Designing a minibinder for a thioredoxin family protein

The starting design was a 74-residue minibinder containing both strands and helix, and the modelling found no reliable way to seat it on its target, a thioredoxin family protein from Nocardioides humi. All structures and binding outcomes here were computed, not measured.

Target sequence: MSRGVRSATDRDFADLVLGAATPVLVCFHRGAPAADELDVLARDLPWLTCVRIDMDRWPRTAASYRVTEAPTLVLFQRGAPVLTLAAGQQPTLVRRTVEALAPRP

Starting binder: SDAAKIKSPKAPLRNPKGRPAVLTFDLTDKEIIRKIAAFLRYLKAEGYEQTFELDTGEIVTYDEMMRILDELLA

Predicted starting complex, target first:
């Protein structure tokens, strides 16, 4: 089901996200994980690493990137945040944004 | 111009299909800047009305933002 979507913590975020050789899409979420969109992206875009992190359990990472709303998507490339999509985005905009900024290599 | 000091502009997008969006860009890498420029042209063609808030708080238009991106790529 969540093939390719990893769950991060404050302790392993740097290794999973900043150390990745591929683009990483991170979903900062609270409460119940409603990441059907993230699961679909991970399946359809195999060159993209997809990560979720619970802001309530692991608040230090969200604070470090000044993420205050959930869900918030942040695209990382080469260890740097490139783009942030705040809550309320249409699924088609999310997908098009990711495809534009993290295209197949 | 001081385009080089602009690093994390915000774009509250007026989606013609009704739901607002906010994009924040990292403009420190020229390859990423080229991709962002191409993506903003795509959004313009799709009918998104775009204005941008710079790190300075200044609000700029699409044309002004594209000029800033061109200066950063120069």
């Amino acid at each position: 089901m969540s093939r390719g979507v990893r769950s991060a913590t404050d302790r392993d975020f740097a290794d999973l996200v900043l150390g990745a050789a591929t683009p990483v899409l991170v979903c900062f979420h609270r409460g119940a994980p409603a990441a059907d969109e993230l699961d679909v992206l991970a399946r359809d875009l195999p060159w993209l690493t997809c990560v979720r992190i619970d802001m309530d359990r692991w608040p230090r990472t969200a604070a470090s990137y000044r993420v205050t709303e959930a869900p918030t998507l942040v695209l990382f490339q080469r260890g740097a945040p490139v783009l942030t999509l705040a809550a309320g985005q249409q699924p088609t905009l999310v997908r098009r944004t990711v495809e534009a900024l993290a295209p197949r290599p | 111009s001081d385009a080089a000091k602009i690093k994390s502009p915000k774009a509250p997008l007026r989606n013609p299909k009704g739901r607002p969006a906010v994009l924040t860009f990292d403009l420190t890498d020229k390859e990423i800047i080229r991709k962002i420029a191409a993506f903003l042209r795509y959004l313009k063609a799709e009918g998104y009305e775009q204005t941008f808030e710079l790190d300075t708080g200044e609000i700029v238009t699409y044309d002004e933002m594209m000029r800033i991106l061109d200066e950063l790529l120069a």

Each round changed the current lead, meaning the best binder up to that point.

1. Phenylalanine in place of Leu13, isoleucine in place of Phe25 and leucine in place of Tyr42 were together predicted to impair binding. The changes fell in the binder's first strand, second strand and first helix, respectively. Neither version docked convincingly, so contacts offered no explanation.

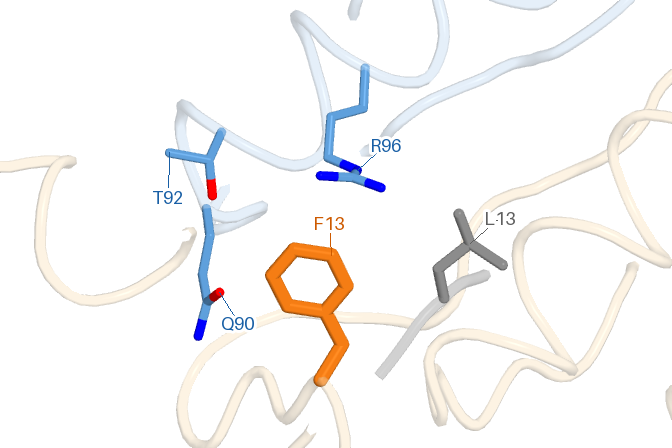
Phenylalanine in place of Leu13 near target Gln90, Thr92 and Arg96, with the old side chain gray, the new one orange and target residues blue. Dashes in these pictures mark polar contacts in a single prediction; only those that persist from model to model count as bonds in the text.

2. Glutamine in place of Phe39, in the first helix, was predicted to be harmful. An aromatic ring gave way to a polar amide, but the binder still had no settled position from which to read a cause.

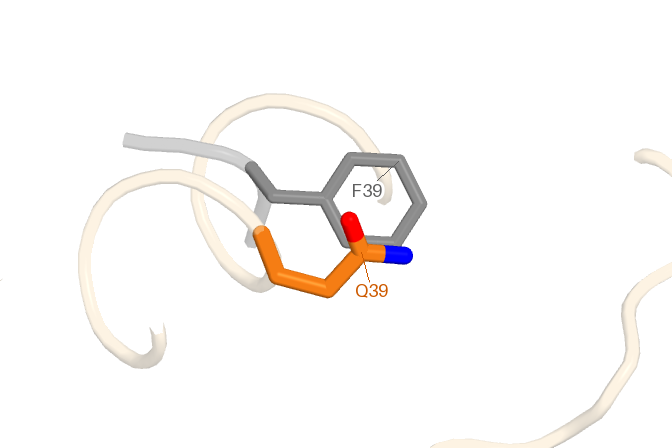
Glutamine in place of Phe39, with no target residue near enough to draw.

3. Glutamate in place of Arg19, arginine in place of Lys35 and glutamate in place of Tyr42 were predicted to improve binding greatly, giving a new lead with a defined interface. On the binder's second strand, Glu19 rested against target Gln90. From the helix, Arg35 hydrogen-bonded to the backbone of target Leu101 and lay against Leu101 and Pro103, while Glu42 formed a salt bridge with target Arg96. The credit belonged to the three as a set.

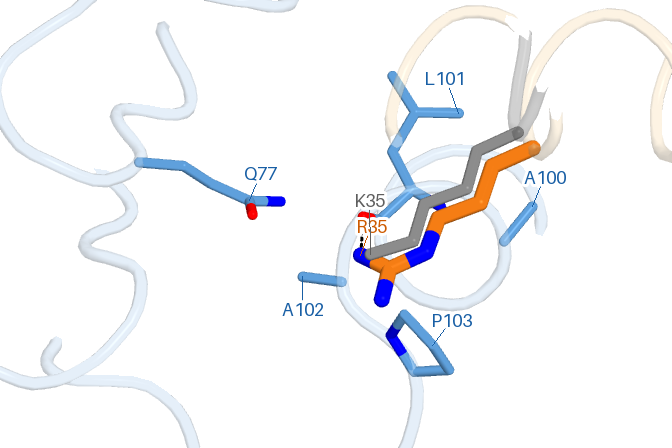
Arginine in place of Lys35, beside target Leu101 and Pro103.

4. With glutamine in place of Leu23, valine in place of Ile36 and histidine in place of Phe39, binding was predicted to improve sharply, and all three were kept. On the second strand, Gln23 preserved leucine's contact with target Leu85 and added hydrogen bonds to Gln89 and Thr97. In the helix, His39 stayed against target Thr97 and Ala100, left Arg96 and also hydrogen-bonded to Thr97, while the shorter Val36 only grazed target Leu101. Binder Val22 gained a backbone hydrogen bond with target Ala86. Polar partners probably suited the threonine's hydroxyl better than hydrocarbon had.

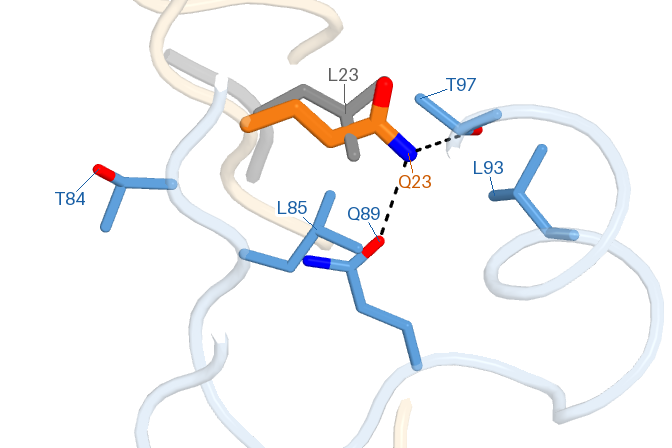
Glutamine in place of Leu23, among target Leu85, Gln89 and Thr97.

5. Glutamine in place of Asp26, threonine in place of Ile32 and arginine in place of His39 were predicted to be very harmful. In the current lead, Asp26 paired backbones with target Val82, Ile32 touched target Val82 and Leu101, and His39 bonded to target Thr97. The variant could not be placed reliably, leaving the culprit unclear.

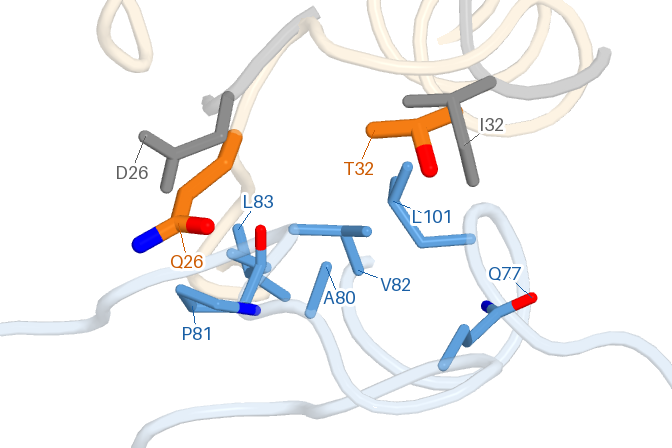
Glutamine in place of Asp26 and threonine in place of Ile32, near target Pro81, Val82 and Leu101.

6. Tyrosine in place of Gln23, valine in place of Thr28 and alanine in place of Glu46 were predicted to impair binding severely. Tyr23 lay against target Leu83 and Leu85 without glutamine's hydrogen bonds. Both helix salt bridges to target Arg96, from Glu46 and Glu42, disappeared. Closer contact between the loop's Val28 and target Val82 apparently could not compensate.

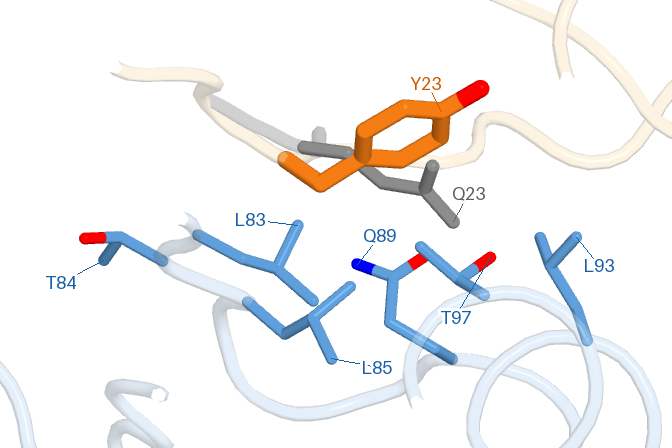
Tyrosine in place of Gln23, beside target Leu83, Leu85 and Thr97.

7. Asparagine in place of Ile32 was, by itself, predicted to be very harmful. This helix position still met target Val82 but no longer Leu101, and binder Asp26 slipped off target Pro81. A polar amide was probably a poor match for such hydrophobic neighbors.

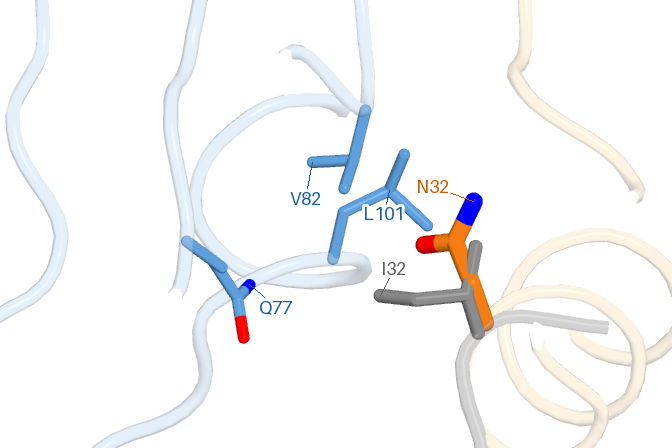
Asparagine in place of Ile32, near target Val82 and Leu101.

8. Valine in place of Leu13, valine in place of Ala21 and leucine in place of Phe25 were predicted to impair binding greatly. Of these strand residues, Leu13 had made no consistent contact, Ala21 had sat against target Gln89, and Phe25 against target Leu83. No dependable docking remained, perhaps through crowding at position 21 or loss of the ring at 25.

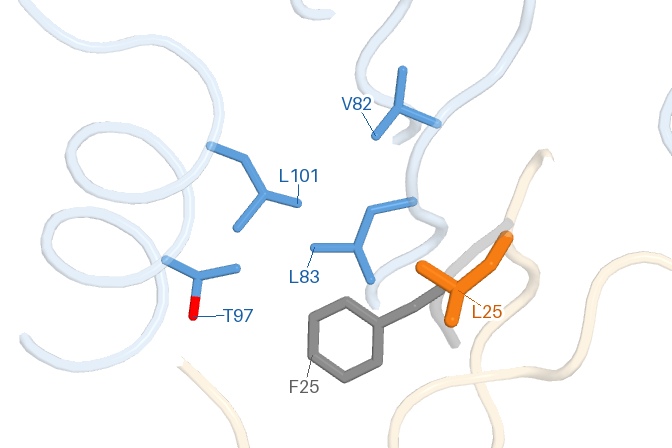
Leucine in place of Phe25, near target Val82, Leu83, Thr97 and Leu101.

9. Leucine in place of Asn15, isoleucine in place of Val36 and tyrosine in place of Glu42 made a combination predicted to be very harmful. Previously, Asn15 on the first strand had lacked a steady partner, Val36 had brushed target Leu101, and Glu42 had paired with target Arg96. Tyrosine removed that charge and added bulk, but with the binder's placement now uncertain, no single change could be blamed.

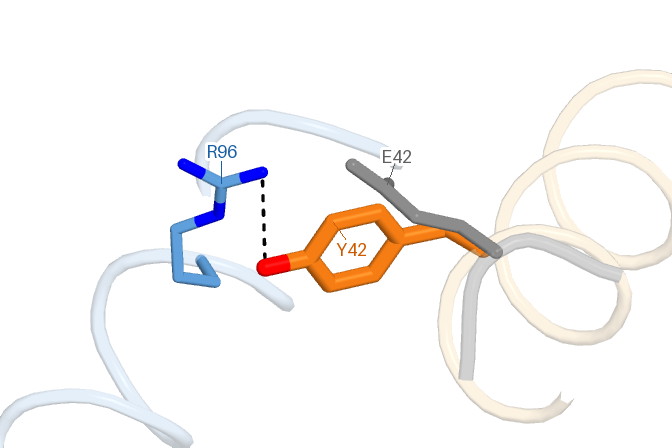
Tyrosine in place of Glu42, beside target Arg96.

10. Lysine in place of Arg35 was predicted to impair binding. This reversal kept the hydrogen bond to target Leu101's backbone and the contacts with Leu101 and Pro103, while binder Val36 replaced Ile32 against Leu101. The contacts explained little, though arginine's broad, flat tip may have fitted better.

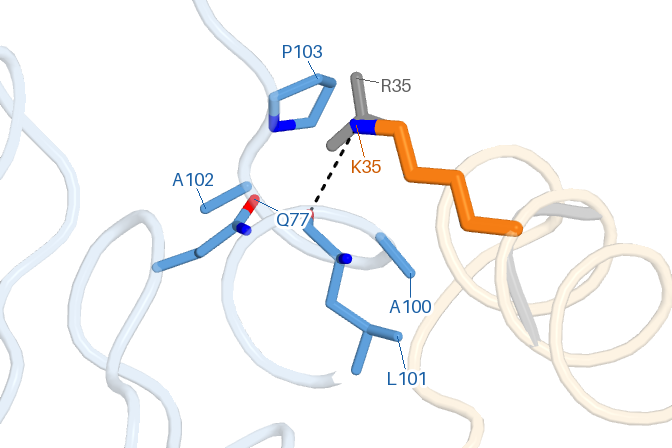
Lysine in place of Arg35, next to target Leu101 and Pro103.

11. Putting leucine back in place of Gln23 was predicted to be harmful. Leucine still touched target Leu85 but could not hydrogen-bond to Gln89 or Thr97. This isolated one change from round 4 and suggested that those bonds contributed to its gain.

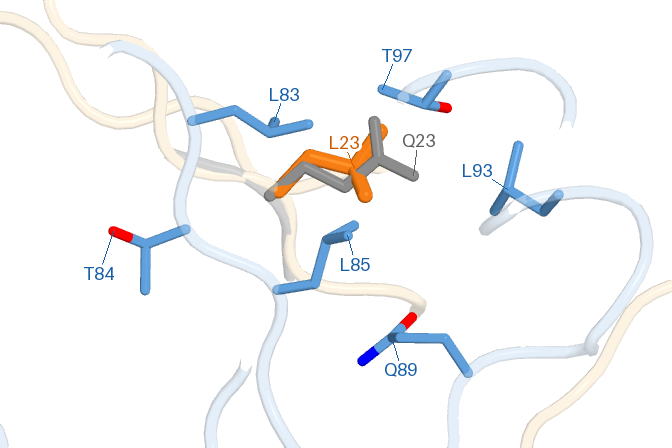
Leucine in place of Gln23, among target Leu85, Gln89 and Thr97.

12. Methionine in place of Gln23, leucine in place of Ile32 and arginine in place of Glu46 were predicted to impair binding heavily. The binder lost its defined position. Plausible causes included the missing amide near target Gln89 and Thr97, a different shape against Val82, and a positive charge where glutamate had attracted Arg96.

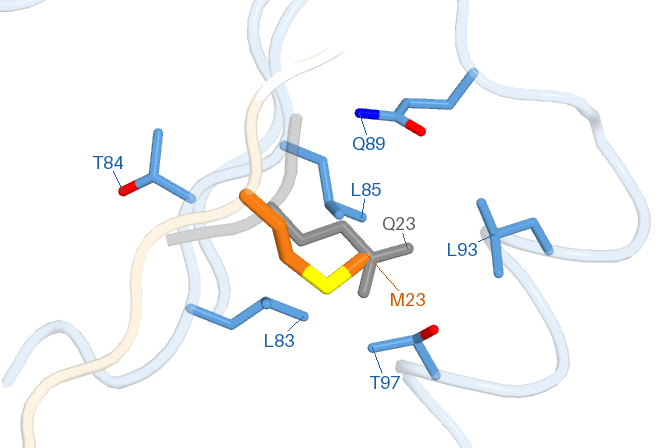
Methionine in place of Gln23, near target Leu85, Gln89 and Thr97.

13. Asparagine in place of Glu42 was predicted to be harmless but no real help, so the current lead stayed. The salt bridge to target Arg96 vanished with nothing replacing it. It seemed dispensable, perhaps because binder Glu46 still paired with that arginine.

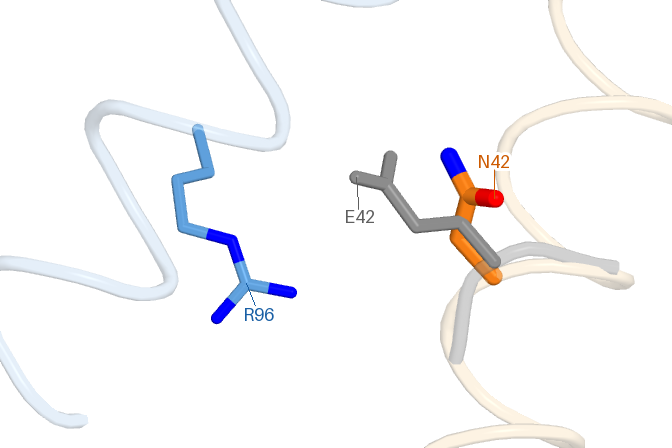
Asparagine in place of Glu42, near target Arg96.

14. Glutamate in place of Pro20, on the second strand, was predicted to be very helpful and was carried forward. Proline had made no lasting contact, and glutamate only skimmed target Gly88 and Gln89. Binder Glu19 regained its contact with target Gln90, while Ile32 lost target Leu101. These shifts hardly explained so large a gain, though removing proline's backbone constraint may have helped the strand settle.

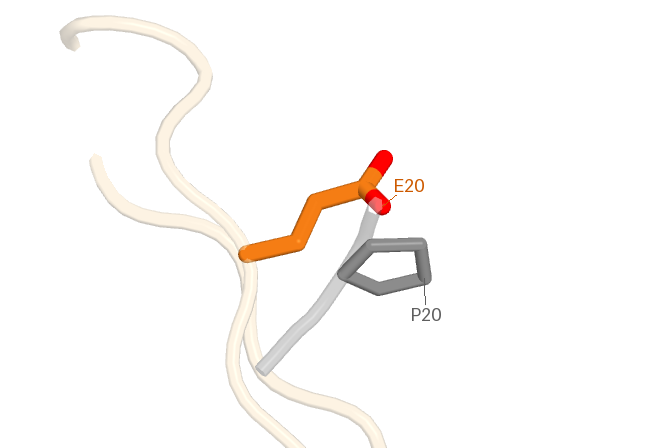
Glutamate in place of Pro20, with no target residue close enough to show.

15. With aspartate in place of Glu20, tyrosine in place of Asp26 and aspartate in place of Glu31, binding was predicted to be greatly impaired. Tyr26 kept the backbone pairing, reached target Leu83 and hydrogen-bonded to Thr84. The shorter aspartates lost faint contacts with target Gly88, Gln89 and Arg78, and binder Glu19 left target Gln90. Added contacts did not guarantee a better prediction.

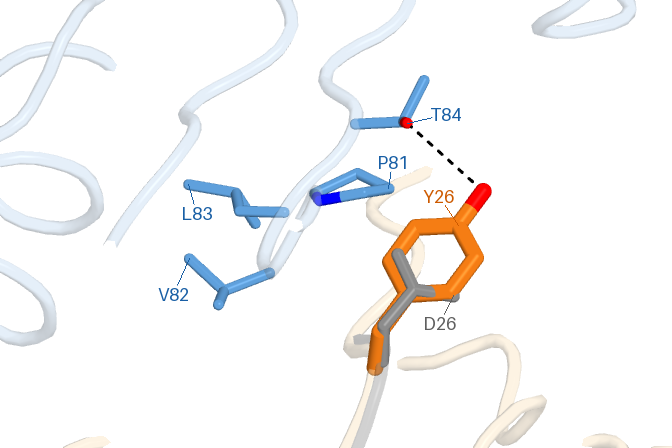
Tyrosine in place of Asp26, along target Pro81, Val82, Leu83 and Thr84.

16. Tyrosine in place of Glu19 was predicted to be very harmful. Both residues rested on target Gln90, and binder Glu31 even gained a salt bridge with target Arg78, so the contacts did not account for the result.

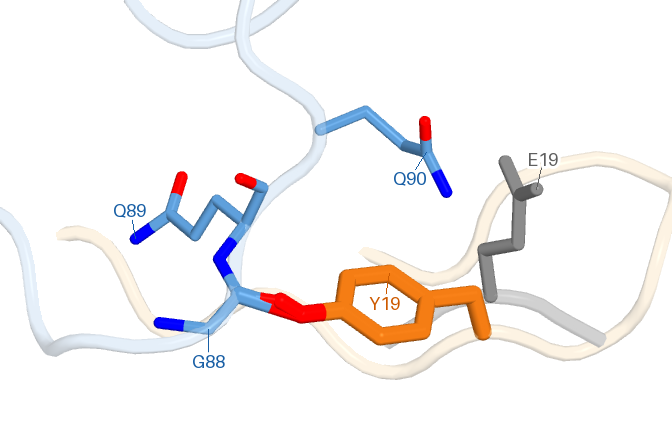
Tyrosine in place of Glu19, beside target Gly88, Gln89 and Gln90.

17. Glutamate in place of Thr24, tyrosine in place of Arg35 and serine in place of Glu46 were predicted to impair binding severely. The original residues had held the target's Thr84 backbone, Leu101 backbone and Arg96 side chain, respectively. Disturbing strand and helix together left no credible docking.

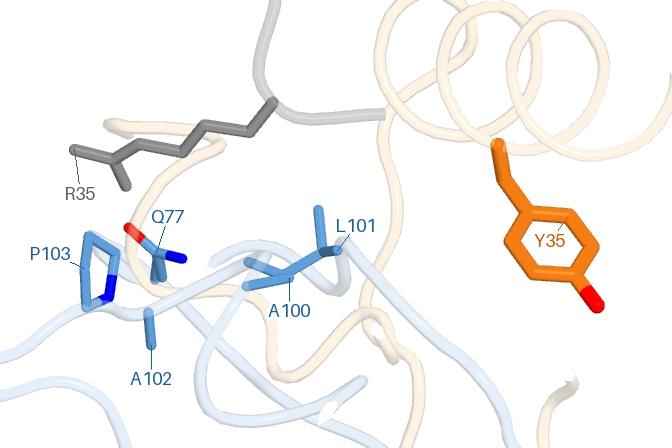
Tyrosine in place of Arg35, near target Leu101 and Pro103.

18. Leucine in place of Phe25, this time alone, was predicted to be very harmful. The ring had pressed against target Leu83, whereas leucine scarcely reached Val82, Leu83 or Leu101. This hydrophobic patch seemed to need the larger side chain, which may also have mattered in round 8.

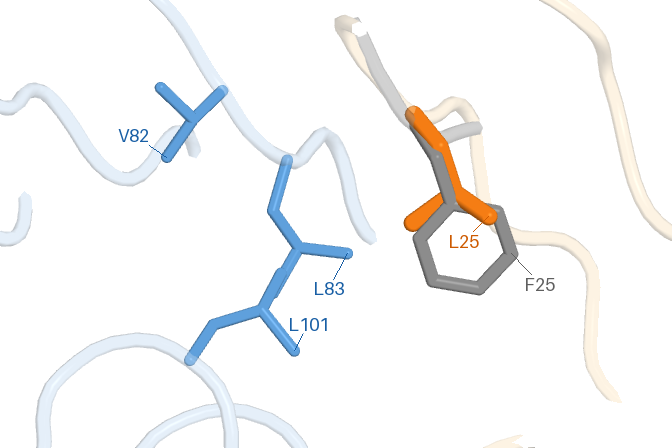
Leucine in place of Phe25, facing target Val82, Leu83 and Leu101.

The best design came from round 14 and was predicted to bind far better than the start. It carried Glu19, Arg35 and Glu42 from round 3, Gln23, Val36 and His39 from round 4, and the new Glu20.

Final binder: SDAAKIKSPKAPLRNPKGEEAVQTFDLTDKEIIRRVAAHLRELKAEGYEQTFELDTGEIVTYDEMMRILDELLA

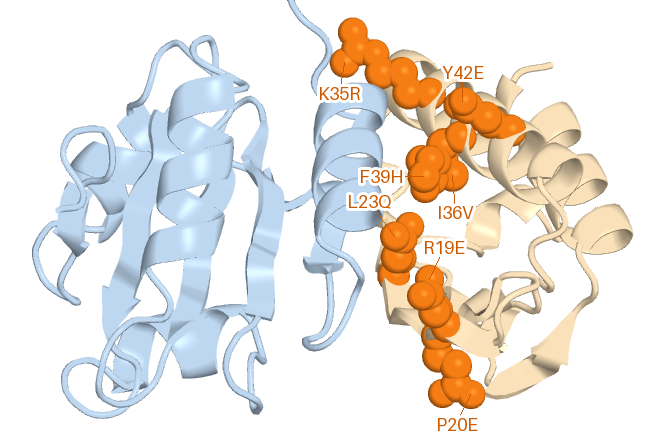
The final complex, with the target pale blue, the binder pale orange and side chains that differ from the start as orange spheres.

The predictions favored a binder that pairs a strand with the target's own, joining binder backbone positions 22, 24 and 26 to target Ala86, Thr84 and Val82. Along that strand, they preferred glutamine at 23 for hydrogen bonds to target Gln89 and Thr97, a large aromatic at 25 against target Leu83, and glutamates at 19 and 20.

On the binder's helix, they favored hydrophobic isoleucine at 32 against target Val82 and arginine at 35 by target Leu101. Histidine at 39, against target Thr97 and Ala100, and glutamate at 46, paired with target Arg96, also belonged to the modelled interface, though neither was tested alone. The charge at 42 appeared optional. The choices to avoid, by these predictions, were tyrosine at 19, proline at 20, a hydrophobic residue at 23, a smaller one at 25, a polar one at 32 and lysine at 35.